# Designing a minibinder for an HTH hxlR-type domain-containing protein

The target is a bacterial HTH hxlR-type domain-containing protein.

Target sequence: MKVTNDICPVVSFTEMLGGRWKLIIINTLRNRGVVRFGQLASSIPNISRKVLTDQLKSLEGDNLISRKQYQQIPPKVEYSLTTKADGLCSVFKTIEDWIKKS

Starting minibinder sequence: SLYELKIAGEFNLQDEEDFYKKMTTTIVTEEELKKILKEKGFKKPKEGILDGITYSYYMLIDEDKNTATAYIYRKLDDN

Predicted starting complex, target first:
Amino acid sequence: MKVTNDICPVVSFTEMLGGRWKLIIINTLRNRGVVRFGQLASSIPNISRKVLTDQLKSLEGDNLISRKQYQQIPPKVEYSLTTKADGLCSVFKTIEDWIKKS
Amino acid sequence: SLYELKIAGEFNLQDEEDFYKKMTTTIVTEEELKKILKEKGFKKPKEGILDGITYSYYMLIDEDKNTATAYIYRKLDDN
């Protein structure tokens, strides 16, 4: 019997979305739609603005969020989910259902 | 002529709160304003609104740091 070393989907998921903040950020955007940086920072308790910036940069690099910068005063940067991230909606529903049963 | 000059120095591009926190306001003469804008190489200003007031402005963006410096001004009335 041949043992495969293919990447486990859970490992891939953890590498893309692991840590304390990434799933929370995505869920916030799922619930709120298009959100400004300050609104994101205010809606996620205990995240620093530096950490939020780093997390958003990572999520954008994985094409899970879209960033729109308006070069204006006062500054305006909006974040939203991409179509790639829309596939996570059923995952969040499953998490919610599992937690309710717990 | 006198101008209201606001400078928001090295504010985080995505953070409106930081923009206001780092803003200072001074009154300058037209000649002082022209000197400042010329030294920065600014060409055509954009228009923006702060608290219902129309301003002319320029923005220097540092992509590597994700920061900007904004030079925001308006001519004061003679009234």
């Amino acid at each position: 019997m041949k043992v495969t070393n293919d990447i486990c989907p859970v490992v891939s998921f953890t590498e893309m979305l692991g840590g304390r903040w990434k799933l929370i950020i995505i869920n916030t955007l799922r619930n709120r739609g298009v959100v400004r940086f300050g609104q994101l920072a205010s809606s996620i308790p205990n995240i620093s603005r530096k950490v939020l910036t780093d997390q958003l940069k990572s999520l954008e690099g994985d094409n899970l969020i879209s960033r729109k910068q308006y070069q204006q005063i006062p500054p305006k940067v909006e974040y939203s989910l991409t179509t790639k991230a829309d596939g996570l909606c059923s995952v969040f529903k499953t998490i919610e259902d599992w937690i309710k049963k717990s | 002529s006198l101008y209201e000059l606001k400078i928001a120095g090295e504010f985080n591009l995505q953070d409106e709160e930081d923009f206001y926190k780092k803003m200072t306001t001074t009154i300058v003469t037209e000649e002082e304003l022209k000197k400042i804008l010329k030294e920065k190489g600014f060409k055509k200003p954009k228009e923006g609104i702060l608290d219902g007031i129309t301003y002319s402005y320029y923005m220097l963006i540092d992509e590597d740091k994700n920061t900007a410096t904004a030079y925001i001004y308006r001519k004061l009335d003679d009234n």

Every structure and binding effect we discuss is inferred by computation, not observed in an experiment.

## The binder's loop and sheet

Our first mutant combines L13F and I49E, and it is predicted to bind about as tightly as the starting design, which remains our reference. In the binder's loop, Leu13 rests against the target's Gln69, and the larger phenylalanine also reaches Val77, with no evident benefit. Position 49, on the binder's third strand, only grazes the target's Ile73 and Pro74, whether it holds isoleucine or glutamate.

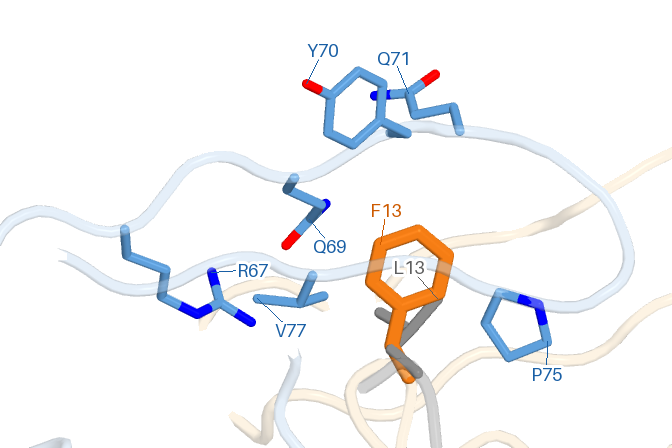
L13F near the target's Gln69 and Val77, with the old side chain in gray, the new one in orange and target residues in blue. In every panel, a dashed line is a polar contact in that particular model; some don't hold up in repeat predictions, and the text doesn't count them.

Pair I49E with N66R, and predicted binding is again essentially unchanged. Asn66, on the binder's fifth strand, hydrogen-bonds to the target's Arg67. Arginine instead lies along the target's Lys57 and Arg67 and forms a salt bridge with Glu60. That puts its positive charge close to Arg67's, so attraction and repulsion may cancel. We keep neither substitution.

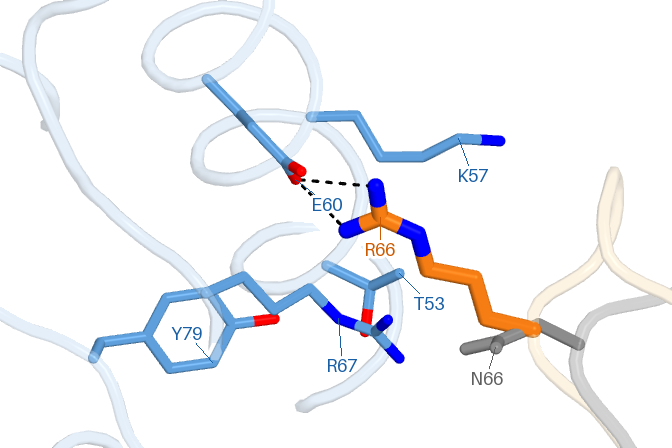
N66R among the target's Lys57, Glu60 and Arg67.

The mutant with D15Q and M59Q is predicted to bind more weakly. In the reference, the binder's loop residue Asp15 sits against the target's Phe37 and forms a salt bridge with Arg49, while Met59, on the fourth strand, touches the target's Gln72. The mutant cannot be placed reliably, so its contacts are unknown. Losing the negative charge is a plausible cause, but we cannot separate the two substitutions.

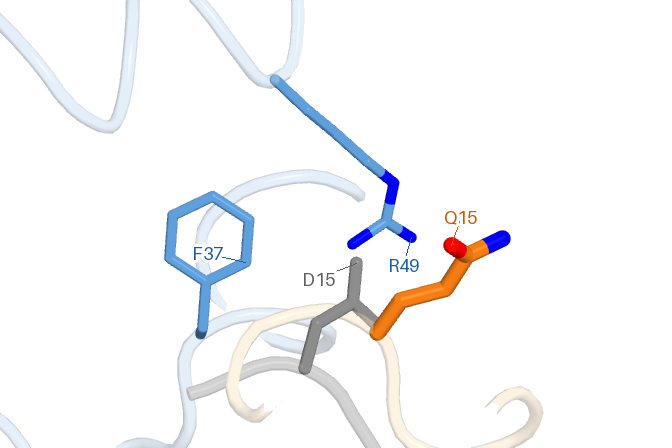
D15Q beside the target's Phe37 and Arg49.

What about N66R alone? It is predicted to bind much like the reference, and we leave it behind. The arginine again bridges to the target's Glu60 while crowding the like charge of Arg67. Since the outcome is the same with or without I49E, that substitution appears to matter little.

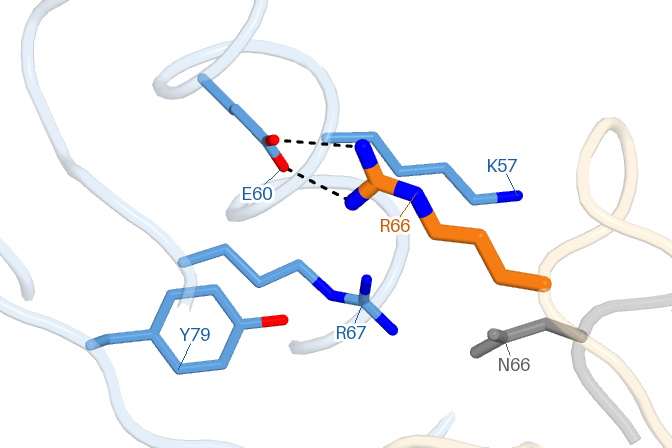
N66R with the target's Lys57, Glu60, Arg67 and Tyr79.

## The binder's helix and the target's Ile73–Pro75 loop

With E16L and K46H together, the design is predicted to bind more weakly. Glu16, in the binder's first helix, forms a salt bridge with the target's Arg36 and leans on Pro74. Lys46, on the third strand, merely brushes the target's Gln71. No dependable binding geometry emerges for the mutant. Leucine cannot pair with an arginine's charge, which makes it a suspect, though the histidine may contribute.

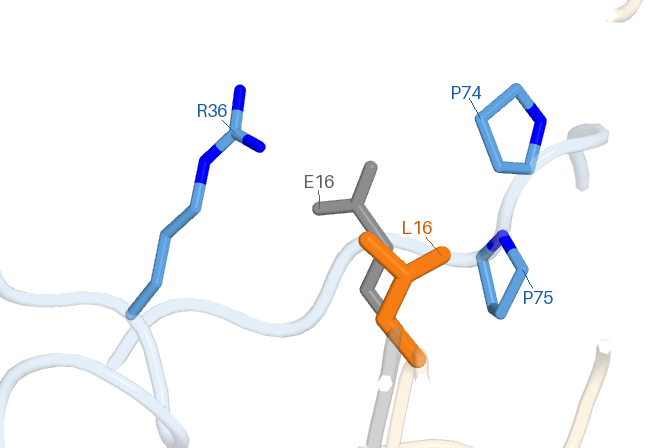
E16L near the target's Arg36, Pro74 and Pro75.

L50A, on its own, is predicted to weaken binding. Leu50, on the binder's third strand, lies against the target's Ile73 and Pro74, a nonpolar stretch of loop. The mutant's placement is uncertain, but alanine is probably too short to cover that surface.

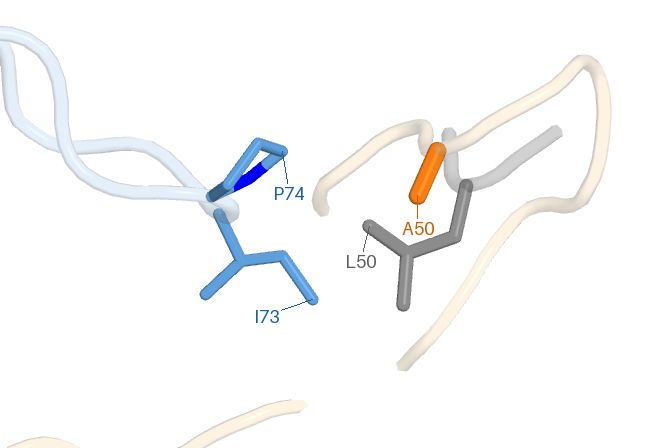
L50A opposite the target's Ile73 and Pro74.

Next comes F19K, which is also predicted to bind more weakly. From the binder's first helix, the ring of Phe19 spans the target's Ile73, Pro74 and Pro75. Aromatic faces generally sit well against proline rings. Lysine offers a flexible chain and a charge that is costly to bury, which may be why the model finds no convincing arrangement.

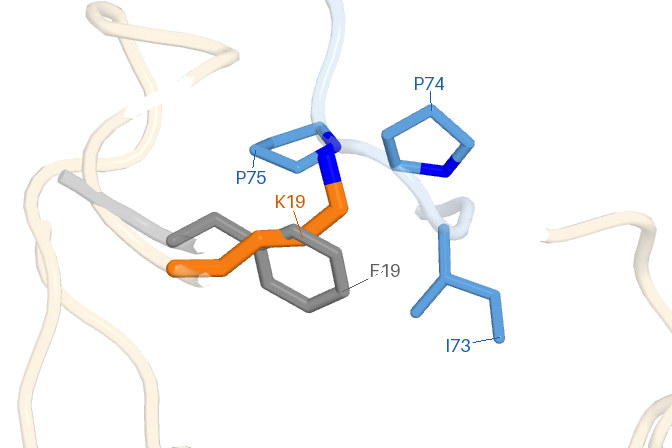
F19K, with the mutant laid onto the reference's pose, beside the target's Ile73, Pro74 and Pro75.

Combining F19M with Y57L gives a mutant predicted to bind far more weakly. Tyr57, on the binder's fourth strand, contacts the target's Gln72 and Ile73, so this pair removes aromatic rings from both the helix and the sheet where they meet the same target loop. The resulting complex is too uncertain to interpret. Both replacements are hydrophobic, suggesting that shape matters too, although we cannot divide the loss between them.

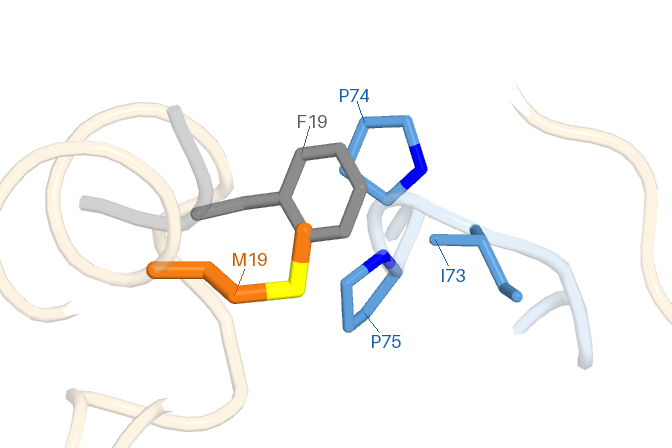
F19M facing the target's Ile73, Pro74 and Pro75.

For E17R, the prediction is much weaker binding. Glu17, in the binder's first helix, joins Asp15 in pairing with the target's Arg49. We have no trustworthy structure for the mutant, but reversing the charge would be expected to turn that attraction into repulsion.

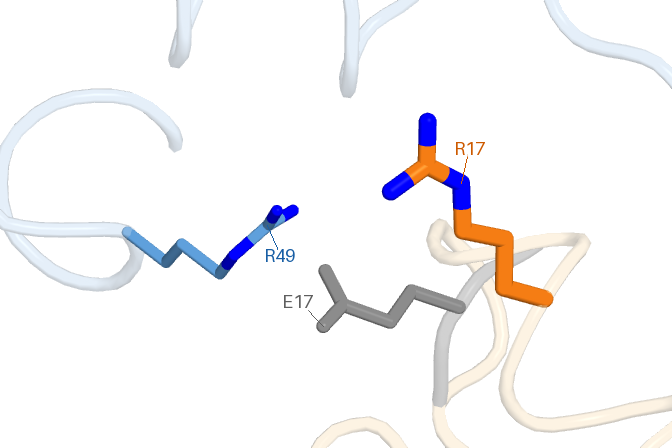
E17R and the target's Arg49.

K46S leaves predicted binding about where it was, so the reference stands. The binder's lysine only skims the target's Gln71, and serine makes no lasting contact at all. There seems to be little to lose at this edge of the interface.

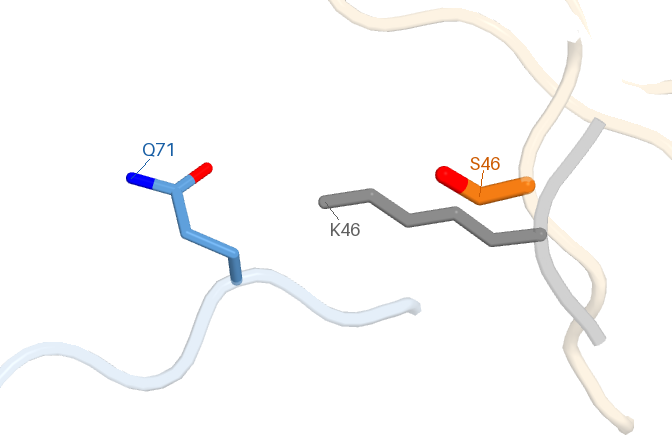
K46S near the target's Gln71.

Now take F19L with A70M, a mutant predicted to bind more weakly. Leucine takes away the binder's ring over the target's Ile73, Pro74 and Pro75. Methionine adds bulk on the fifth strand, where Ala70 only just reaches Ile73. Without a reliable model, lost packing and crowding both remain possible. Still, every mutant lacking Phe19 has a weaker prediction.

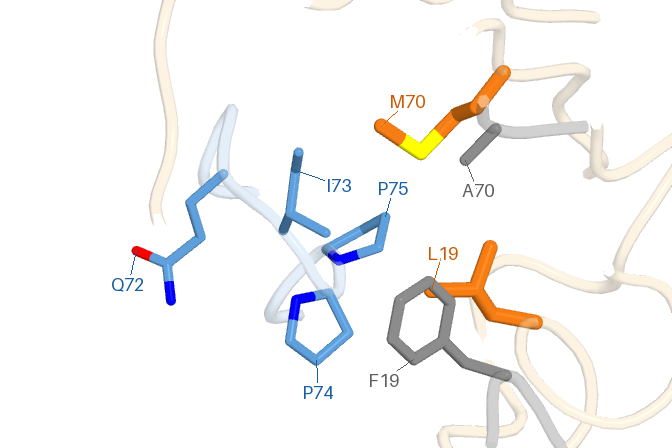
F19L and A70M around the target's Gln72, Ile73, Pro74 and Pro75.

The single substitution E16A is predicted to bind far more weakly. Alanine cannot form the salt bridge to the target's Arg36 and has little to lay against Pro74. The mutant's position on the target is unresolved, but with nothing else changed, we can attribute the loss to replacing the binder's Glu16.

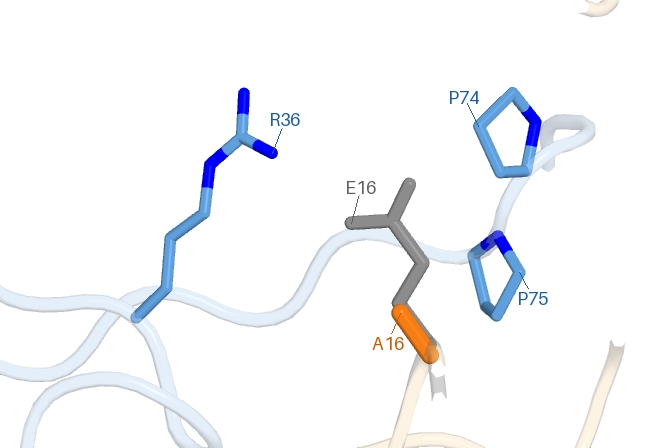
E16A, with the mutant laid onto the reference's pose, near the target's Arg36, Pro74 and Pro75.

When Y20F accompanies L50Y, the design is predicted to bind more weakly. The binder's Tyr20, in the first helix, and Leu50 both touch the target's Pro74. One substitution removes a hydroxyl group, and the other introduces a bulky ring. Either could disturb the fit, and the modelled complex is too doubtful to tell us which.

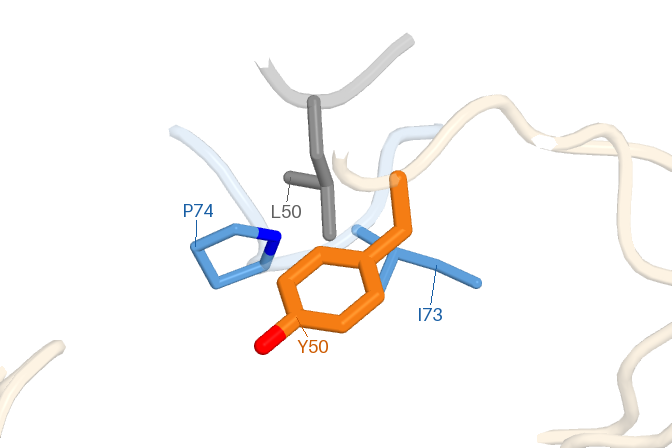
L50Y beside the target's Ile73 and Pro74.

## The binder's loop and the target's Arg67 and Arg49

Our next mutant carries Q14D and I49E, and it is predicted to bind far more tightly. It becomes the reference, with both substitutions carried forward. The binder's Gln14 nestles against the target's Phe37 and Val77 and hydrogen-bonds to Thr53, Arg67 and Tyr79. Aspartate keeps that packing and the bond to Tyr79, but now meets Arg67 with a salt bridge. The binder's Asn12 takes over the hydrogen bond to Thr53, while its Ile61 loses contact with the target's Gln71.

Glu49 remains at the fringe, and I49E made no evident difference in earlier mutants. The new charge pair is therefore the likelier source of the gain, although Q14D is not tested alone.

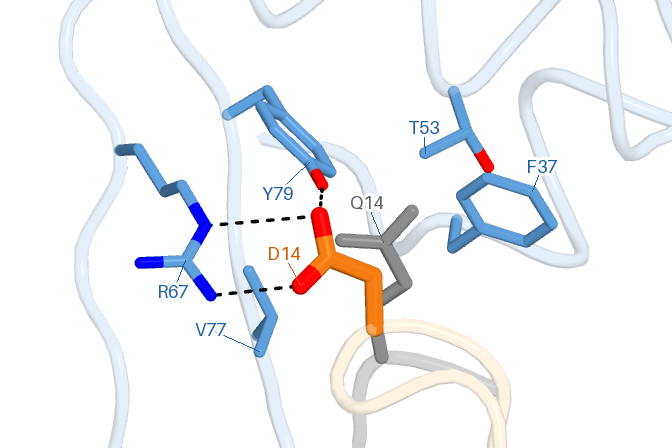
Q14D among the target's Phe37, Thr53, Arg67, Val77 and Tyr79.

Against this new reference, D14E is predicted to bind far more weakly. Yet glutamate keeps the same partners on the target, including the salt bridge to Arg67 and the hydrogen bond to Tyr79, so its own contacts do not explain the drop. What disappears is the bond from the binder's Asn12 to the target's Thr53. That bond is also absent with Gln14, so perhaps only the shorter side chain lets the loop seat properly.

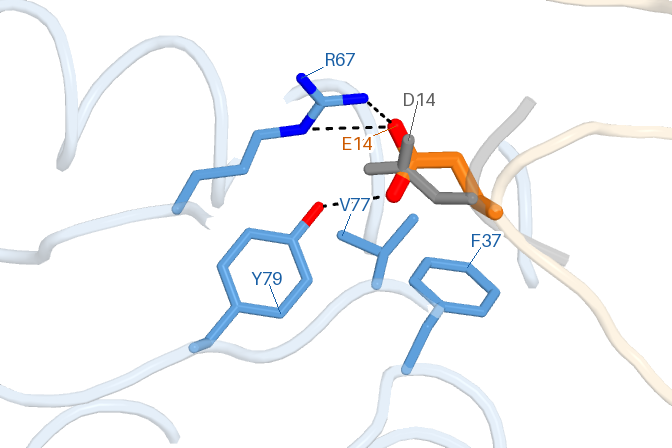
D14E with the target's Phe37, Arg67, Val77 and Tyr79.

One residue along, D15E is predicted to bind more weakly. The salt bridge to the target's Arg49 survives, but the contact with Phe37 does not. The binder's Asn12, Asp14 and Glu16 also let go of the target's Thr53, Val77 and Pro74, respectively, although Ile61 regains Gln71. An extra methylene group seems enough to shift the loop, even with the charge preserved.

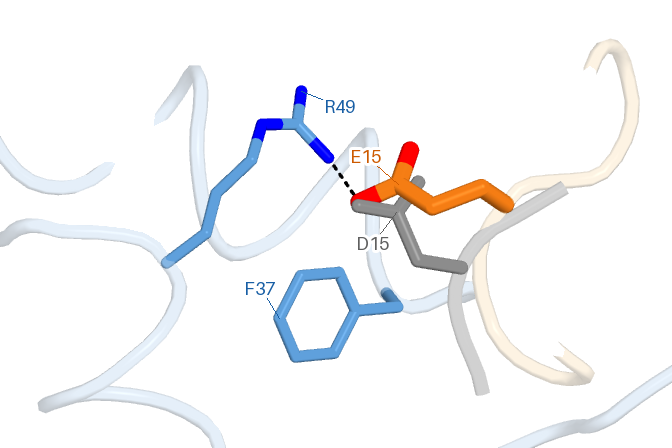
D15E next to the target's Phe37 and Arg49.

With L13S, the design is predicted to bind more tightly, and we adopt it as the reference. The binder's leucine rests on the target's Gln69, whereas serine makes only glancing contact with Arg67, Gln69, Pro75 and Val77. These contacts do not account for the gain. A small polar residue may let the loop settle more comfortably, but the earlier phenylalanine mutant showed no predicted penalty, so bulk alone is not a full explanation.

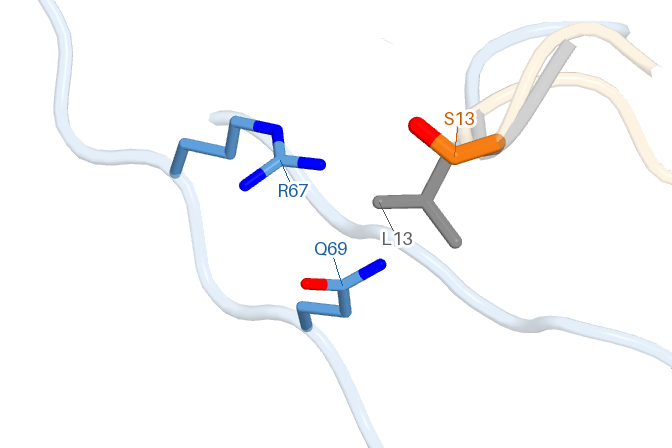
L13S near the target's Arg67 and Gln69.

## The binder's helix and its third and fifth strands

Put E16R together with L50R, and the mutant is predicted to bind far more weakly. The binder's Arg16 still touches the target's Pro74, but it brings a positive charge up to Arg36, where there was a salt bridge. Arg50 loses the target's Ile73 and hardly reaches Pro74, though the binder's Met59 picks up contact with Ile73. Repulsion at position 16 fits the earlier results there, but both substitutions may contribute.

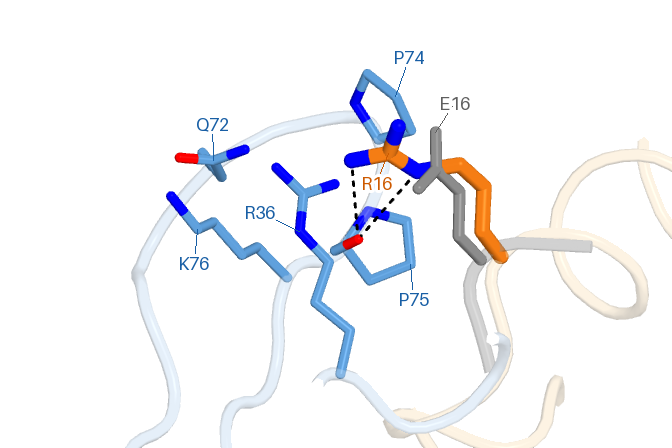
E16R near the target's Arg36, Gln72, Pro74, Pro75 and Lys76.

The pair L50Q and N66W is predicted to bind about as tightly as the reference, and is not carried forward. Glutamine gives up most of the binder's packing at position 50. Asn66, which in this reference rests on the target's Thr53, becomes a tryptophan spread across Leu56, Lys57, Glu60 and Arg67.

Elsewhere, the binder's Tyr55 and Met59 reach the target's Ile73, and its Lys65 gains a backbone hydrogen bond with the target's Lys57, while Tyr57 loses the target's Gln72. The gains may offset the losses, but neither substitution is tested separately.

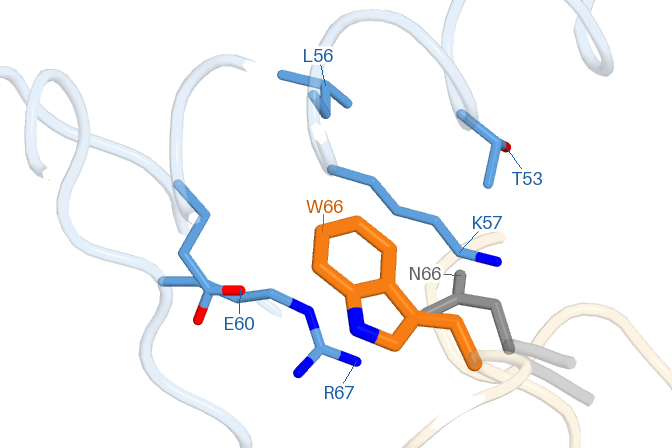
N66W among the target's Thr53, Leu56, Lys57, Glu60 and Arg67.

## What this target wants from a binder

The best design overall carries L13S, Q14D and I49E. It is predicted to bind far more tightly than the starting design, and its interface is modelled with confidence.

Final minibinder sequence: SLYELKIAGEFNSDDEEDFYKKMTTTIVTEEELKKILKEKGFKKPKEGELDGITYSYYMLIDEDKNTATAYIYRKLDDN

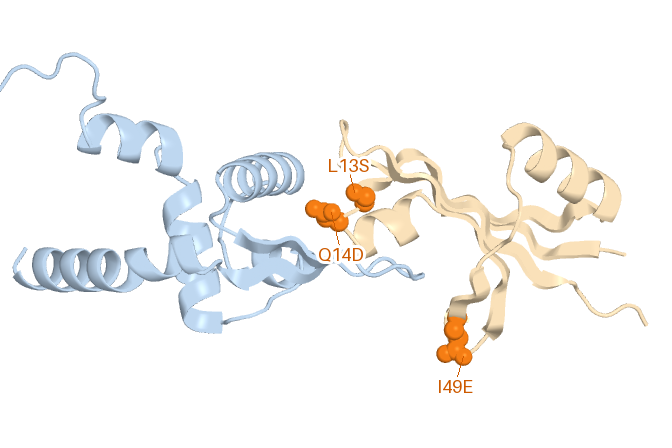
The whole final complex, with the target in pale blue, the binder in pale orange and side chains that differ from the start as orange spheres.

The predictions favor, first, an acidic run on the binder that meets the target's arginines: Asp14 with Arg67, Glu16 with Arg36, and Asp15 and Glu17 with Arg49. Length counts as well as charge, since aspartate outperforms glutamate at both 14 and 15. Beside that run, they prefer serine to leucine at 13, and the binder's Asn12 hydrogen-bonds to the target's Thr53.

Second, they favor nonpolar cover for the target's Ile73, Pro74 and Pro75. Keep the binder's aromatic Phe19 and a medium-sized hydrophobic residue such as Leu50, although glutamine there is tolerated alongside Trp66. Tyr20 and Tyr57 also line this loop and are sensible to retain, but they were only changed in pairs. Binder positions 46, 49 and 66 appear more forgiving.

What the predictions argue against is removing or reversing the binder's negative charges, lengthening its loop aspartates, and stripping away the side chains that cover the target's prolines.